User: The target is a Paramecium glutaredoxin domain-containing protein: MQVLTPADLKSDKKVILYGATHCPYCSKAKALLTSLNVEFEYRGTDVSAQFEKEREALGKHLEYETIPMIFVNNQFIGGNSDLHELHEKGGLLPLLK

The starting binder is a nanobody: EVQLLESGGGEVQPGGSLRLSCAASGFAISDYIMSWYRQAPGKQREWVSIIDSDGSTYYAESVKGRFTISRDNAKNTLYLQMSSLRAEDTAVYYCAKLDLYRSRLGKLQFEIVWGQGTLVTVKP

Predicted starting complex, target first:
């Protein structure tokens, strides 16, 4: 199954996070989601060639080349700073329904 | 032109209640995420309650059980019923409209339209 755009994403979790071990911003994003008791699917690009291919294809489509790459209900949020700002402005929790 | 006009602030004793109102014009409040924020002296503005277009409500932990957000779509007015008020609730309260949209590149973006604020003072 090929992932090229956010619409191709499939998960039993509402949040998908592409990241890597020892990425500080990936760790910060995971910590925020955990503190809110939000379940997410972590896709480690440093331990899965398939997830790195997905990240690269999504990145080309979105013109966004950094990690973390964060999706809520197939909507592209951005990275760690974008996730934090969305939460601070009250937009994150409504998206999770 | 989008406008948000808050009212209902004032002084109240601890344990008291107030109801804030926000009259909106230029858009239908039922179509957007609407929220109440507050800003205490020397602190950053923070959301305290949210109502989504489908009527779902959310509360910051510090106000859960004490504050109730509601709306009257026919009057295009947002409300915040505050009860069991405490000194730490002293703040300027702002009505806010959250406008979500996608950038040209597909990333979710948002803008917030703020009201002017209404002061709530809980006496010591």
């Amino acid at each position: 199954m090929q992932v090229l755009t956010p619409a191709d994403l499939k998960s039993d979790k509402k949040v998908i996070l592409y990241g890597a071990t020892h990425c500080p911003y990936c760790s910060k994003a995971k910590a925020l989601l955990t503190s809110l008791n939000v379940e997410f699917e972590y896709r480690g690009t440093d331990v899965s060639a398939q997830f790195e291919k997905e990240r690269e294809a999504l990145g080309k489509h979105l013109e966004y080349e950094t990690i973390p790459m964060i999706f809520v209900n197939n909507q592209f949020i951005g990275g760690n700073s974008d996730l934090h700002e969305l939460h601070e402005k009250g937009g994150l929790l409504p998206l999770l329904k | 032109e989008v406008q948000l006009l808050e009212s209902g602030g004032g002084e109240v004793q601890p344990g008291g209640s107030l109801r804030l109102s926000c009259a909106a014009s230029g858009f239908a409040i039922s179509d957007y995420i609407m929220s109440w924020y507050r800003q205490a002296p020397g602190k950053q503005r923070e959301w305290v309650s949210i109502i989504d277009s489908d009527g779902s409500t959310y509360y910051a932990e510090s106000v859960k059980g004490r504050f109730t957000i509601s709306r009257d779509n026919a009057k295009n007015t947002l409300y915040l019923q505050m009860s069991s008020l405490r000194a730490e609730d002293t703040a300027v309260y702002y009505c806010a409209k959250l406008d979500l949209y996608r950038s040209r590149l597909g990333k979710l973006q948002f803008e917030i339209v703020w009201g002017q604020g209404t002061l709530v003072t809980v006496k010591p």

Where do they meet?

Expert: The nanobody's three CDR loops and framework cover a target strand around F76, a helical stretch from D82 to L95, and terminal K97. Numbering is sequential along each chain. All structures and binding outcomes here come from prediction, not measurement.

User: The first trial is S56->G/L108->N. CDR2's S56 grazes target K97; CDR3's L108 pairs backbones with target F76 and nestles against I77, L86 and L95. Does recognition improve?

Expert: No, predicted recognition worsens sharply, with no reliable pose. Polar asparagine probably suits that hydrophobic patch poorly, though the mutations are not separated.

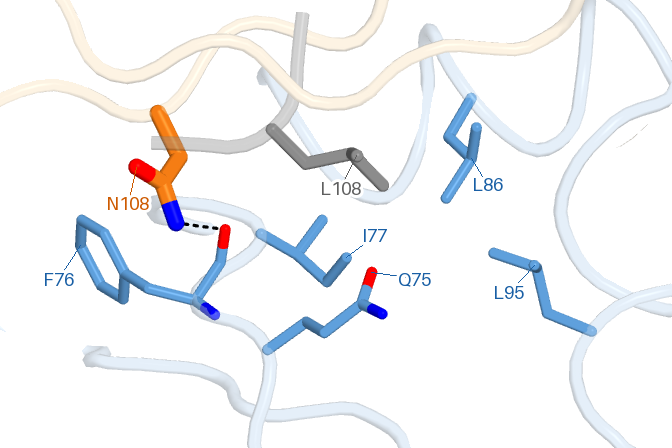
L108->N near target F76, I77, L86 and L95, with the old side chain gray, the new orange and target residues blue. Only one of the repeated predictions is pictured each time, with dashes for its possible hydrogen bonds; the text follows the consensus of the predictions, so the two can differ.

User: In D54->Q/K107->L, CDR2's D54 salt-bridges target K97, while CDR3's K107 salt-bridges target D82 and touches F76. Is affinity gained or lost?

Expert: Predicted affinity falls steeply, and no dependable complex forms. Removing two charge pairs may explain it.

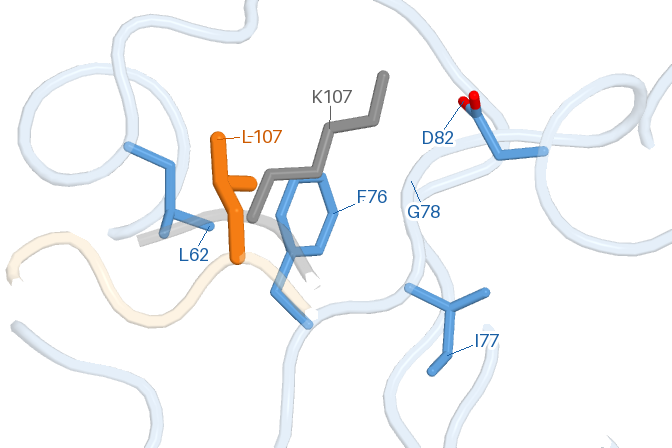
K107->L near target F76 and D82.

User: CDR3's F110 rests against target E85, L86 and K89. With F110->T, would the binder hold more firmly?

Expert: Yes, far more firmly in the prediction, making this the best design so far. T110 touches only target K89, but binder W47, L98 and L100 gain contacts with target H87, G90 and L95, respectively. Shedding the bulky ring may let them settle closer.

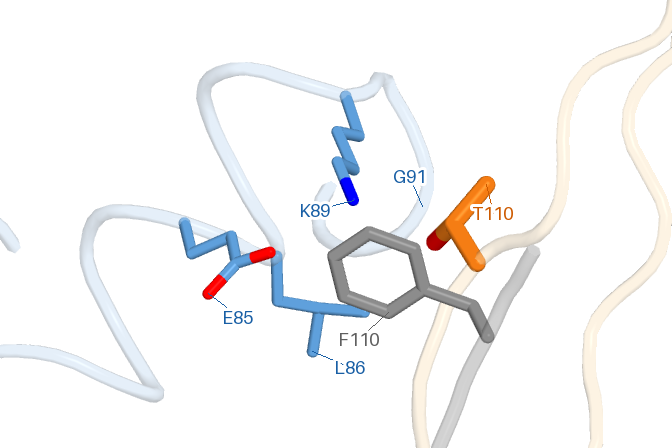
F110->T near target E85, L86 and K89.

User: CDR2's D52 salt-bridges target K97, and CDR3's I112 touches target K89. Does adding D52->Y/I112->P help or harm?

Expert: It badly harms predicted binding, leaving no convincing pose. The lost charge or proline's backbone constraint could be responsible.

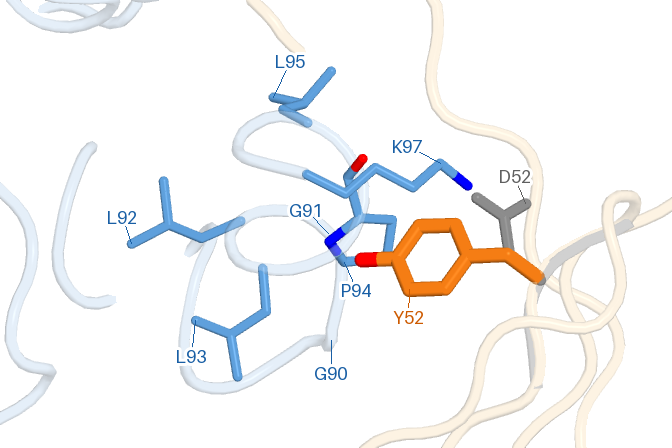
D52->Y, overlaid on the earlier design's pose, near target P94 and K97.

User: In CDR3, L100 contacts target L95, and I112 target K89. How does L100->M/I112->L alter recognition?

Expert: Predicted recognition improves, and both mutations carry forward. Each keeps its partner, while binder Y37 gains a hydrogen bond to target E88's backbone. The reshaped hydrophobic side chains may fit better, but neither earns credit alone.

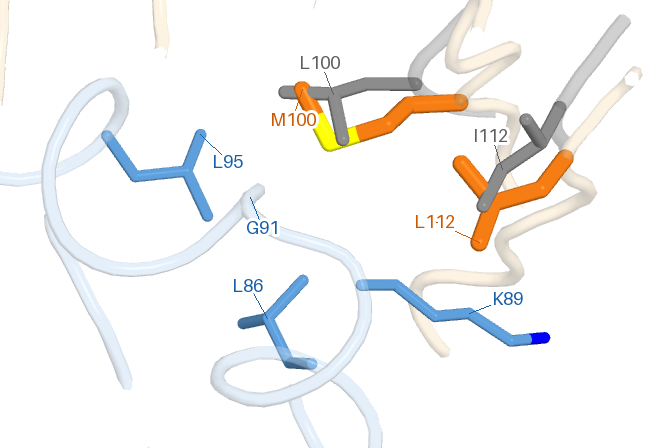
L100->M/I112->L near target K89 and L95.

User: CDR3's L105 now touches target E63, and T110 hydrogen-bonds to target K89 through backbone and side chain. Does L105->T/T110->A improve binding?

Expert: No, it is predicted to be roughly neutral and is not kept. A110 retains the backbone bond, while T105 touches target L62 and E63 and hydrogen-bonds to L62's backbone. Gains and losses may cancel.

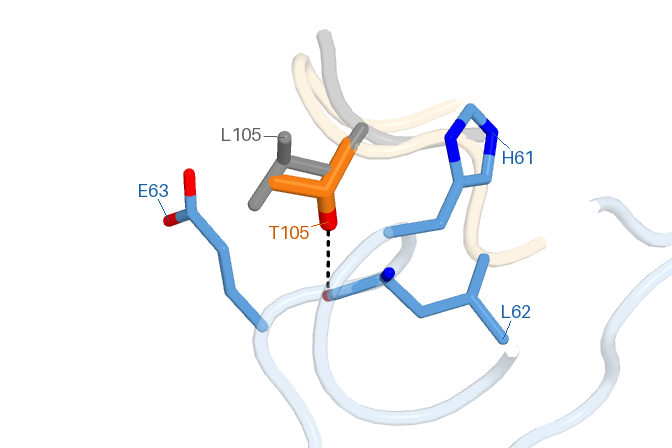
L105->T near target L62 and E63.

User: CDR2's I50 lies against target G90. Does I50->M give better recognition?

Expert: No, modelled recognition is much worse. M50 reaches target G90 and P94, but framework W47 loses its hydrogen bond to target H87 and its packing against H87 and E88. The longer side chain may displace W47.

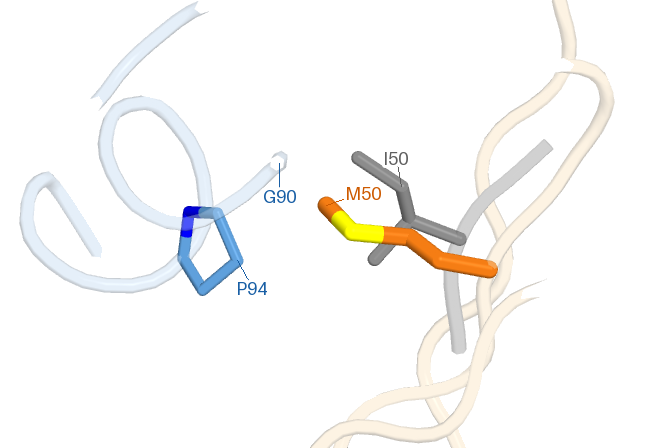
I50->M near target G90 and P94.

User: D54->A changes a salt-bridge partner of target K97. Does affinity rise or fall?

Expert: Neither; expected affinity holds, and D54 stays. A54 makes no lasting contact, so this bridge seems dispensable. That casts suspicion on K107->L in the earlier pair, without proving it.

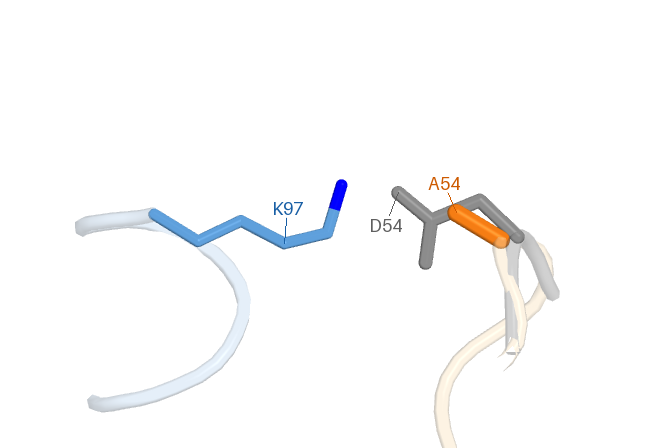
D54->A near target K97.

User: CDR3's L98 leans on target K89. Would L98->Y tighten the hold?

Expert: No, the predicted hold is far weaker, with no trustworthy pose. The aromatic ring may be too large here.

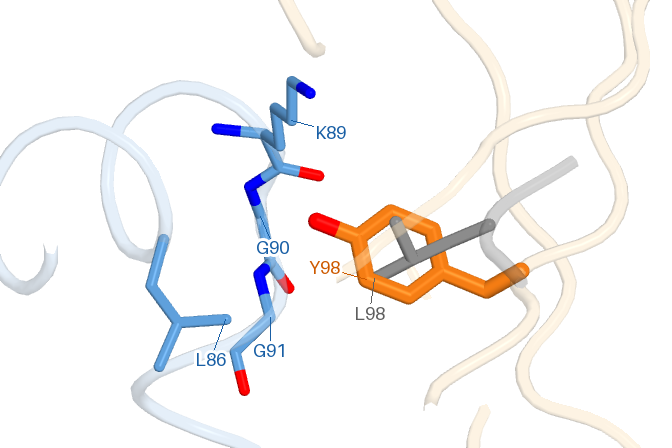
L98->Y near target K89 and G90.

User: CDR2's Y58 covers target L93 and P94, and binder L112 meets target K89. Is Y58->S/L112->H helpful or harmful?

Expert: Very harmful to computed binding; the binder finds no clear placement. Both mutations plausibly sacrifice hydrophobic packing, in unknown shares.

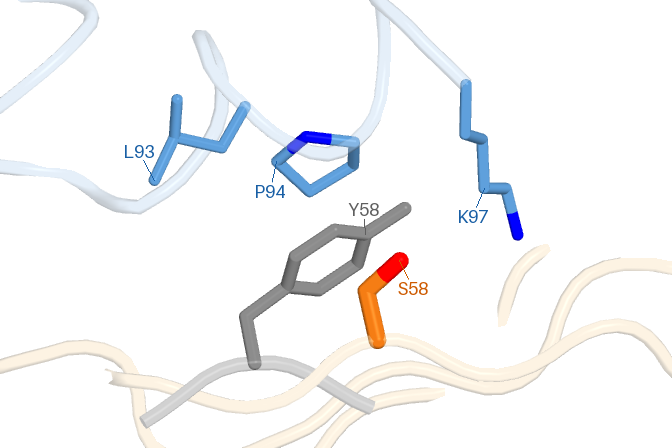
Y58->S near target L93 and P94.

User: CDR1's I33 touches target P94. What does I33->V do to recognition?

Expert: Predicted recognition is essentially unchanged, so I33 remains. Valine still reaches target P94, suggesting the extra carbon matters little.

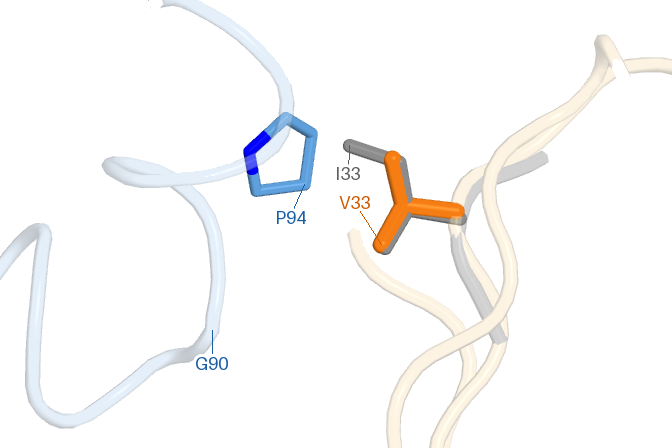
I33->V near target G90 and P94.

User: I50->L changes the isoleucine lying against target G90. Does binding improve?

Expert: No, predicted binding is far worse. L50 still meets target G90, yet binder W47 loses its hold on target H87, as with methionine. Isoleucine's branching next to the backbone may help position W47.

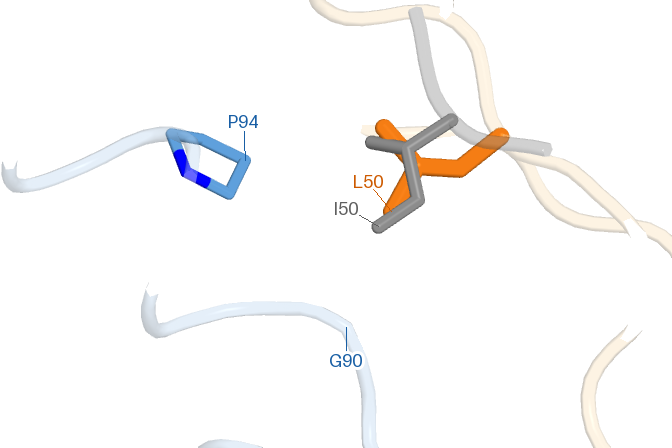
I50->L near target G90 and P94.

User: CDR3's G106 just brushes target F76. Does G106->F improve recognition?

Expert: No, modelled recognition is about the same, and glycine stays. F106's backbone hydrogen-bonds to target Q75, but binder L105 leaves target E63 and binder T110 loses its backbone bond to target K89, perhaps an even trade.

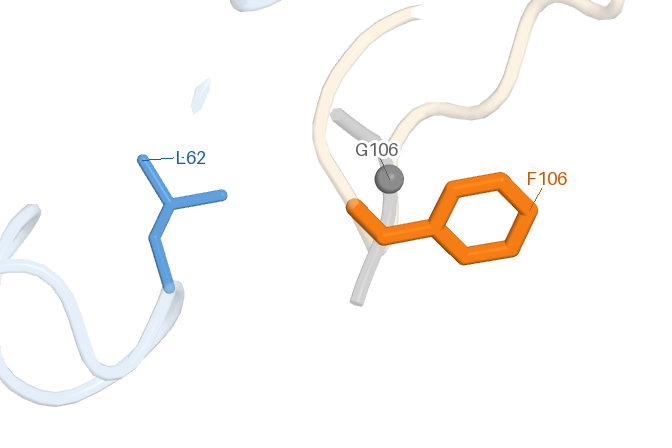
G106->F near target L62.

User: CDR3's R102 hydrogen-bonds to target Q75 in the starting design but now only skims it. Does R102->M gain or lose affinity?

Expert: It gains predicted affinity and joins the best design so far. M102 merely grazes target Q75 and F76, so the contacts do not explain the gain.

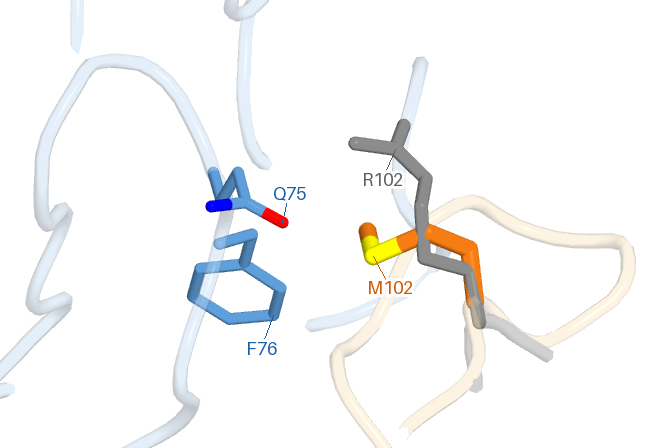
R102->M near target Q75 and F76.

User: With L98->P replacing the leucine against target K89, would the binder grip more firmly?

Expert: No, the computed grip is much weaker, without a credible pose. Proline may distort CDR3's base; together with the tyrosine trial, this suggests a need for leucine's shape.

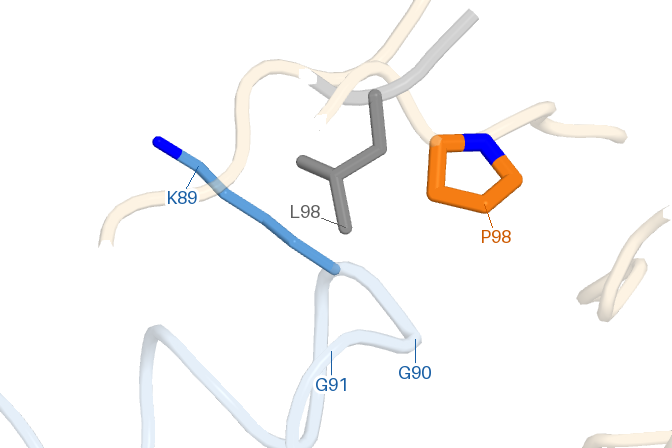
L98->P near target K89 and G90.

User: Binder D52 salt-bridges target K97; binder K107 salt-bridges target D82 and lies along F76 and I77. Does D52->L/K107->R help or harm?

Expert: It greatly harms predicted binding, and no reliable complex emerges. Leucine removes a charge, while arginine keeps one but changes its geometry; either could matter.

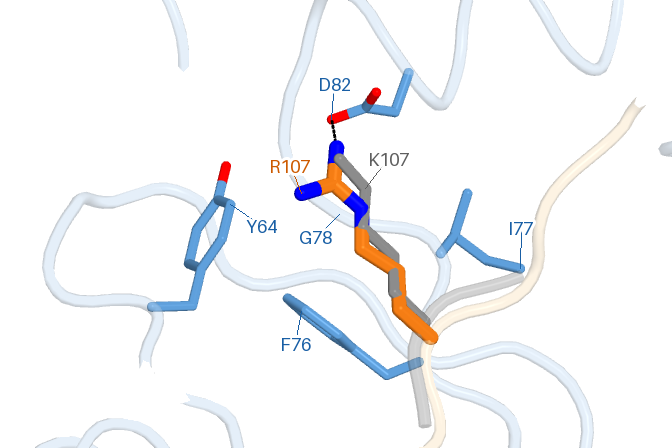
K107->R near target F76, I77 and D82.

User: Binder T110 hydrogen-bonds to target K89 through backbone and side chain. How does T110->S affect recognition?

Expert: Predicted recognition hardly moves, and threonine stays. Serine keeps only the backbone bond, suggesting that smallness matters more than the side-chain bond.

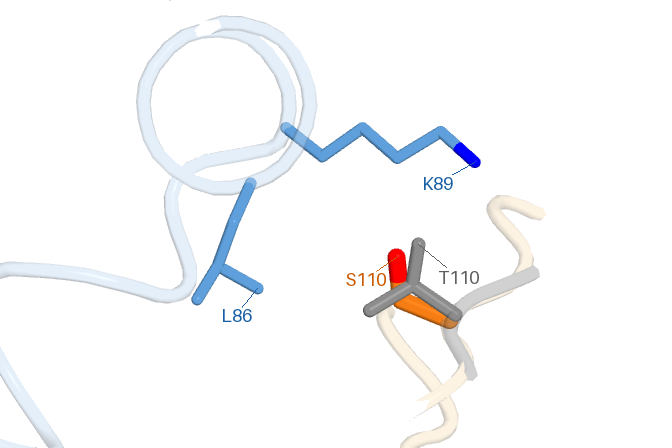
T110->S near target L86 and K89.

User: Binder G106 lightly touches target L62 and F76. Does G106->I improve binding?

Expert: No, expected binding is much worse. I106 presses against target L62, and binder L105 loses target E63. Phenylalanine causes that same loss harmlessly, so the trouble may be isoleucine's branching straining the loop.

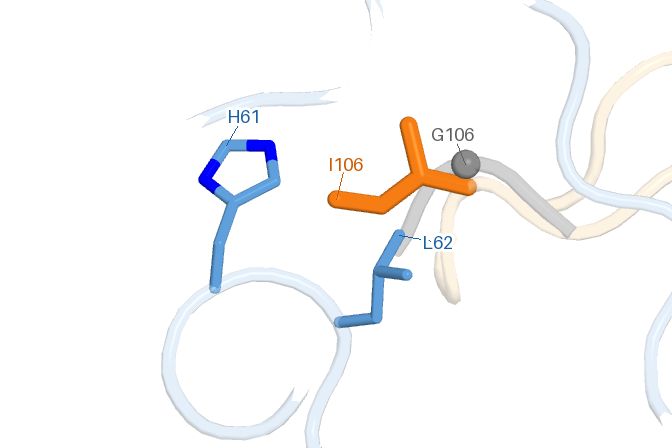
G106->I near target H61 and L62.

User: Which design is best overall?

Expert: L100->M/R102->M/F110->T/I112->L, predicted to bind far better than the start: EVQLLESGGGEVQPGGSLRLSCAASGFAISDYIMSWYRQAPGKQREWVSIIDSDGSTYYAESVKGRFTISRDNAKNTLYLQMSSLRAEDTAVYYCAKLDMYMSRLGKLQTELVWGQGTLVTVKP

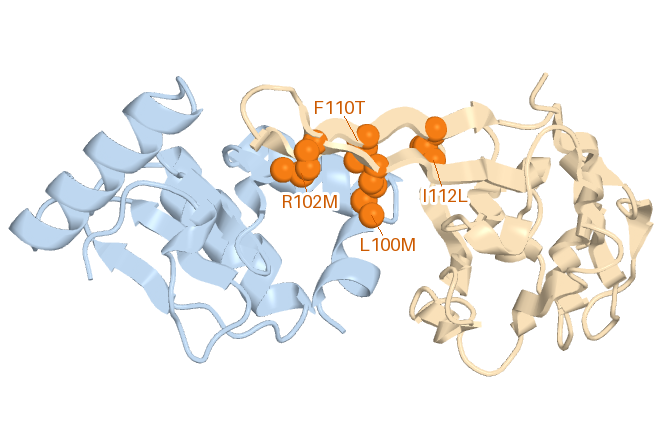
The final complex, with the target pale blue, the binder pale orange and side chains differing from the start as orange spheres.

User: What does this target want from a binder?

Expert: The predictions favor hydrophobic packing flanked by charge pairs. On the target's helical stretch, that means aromatic binder residues: Y37 and W47 hydrogen-bonding to the backbone, and Y58 over target L93 and P94. At the strand, binder L108 pairs with target F76 and packs against I77. Binder K107 and D52 complement target D82 and K97. Support for these positions comes only from contacts or paired mutations.

Single mutations favor isoleucine at binder position 50, leucine at 98, methionine at 102 and a small residue at 110, while M100 and L112 are favored together. Valine at 33 and alanine at 54 are tolerated. The predictions argue against phenylalanine at 110, methionine or leucine at 50, tyrosine or proline at 98, and isoleucine at 106.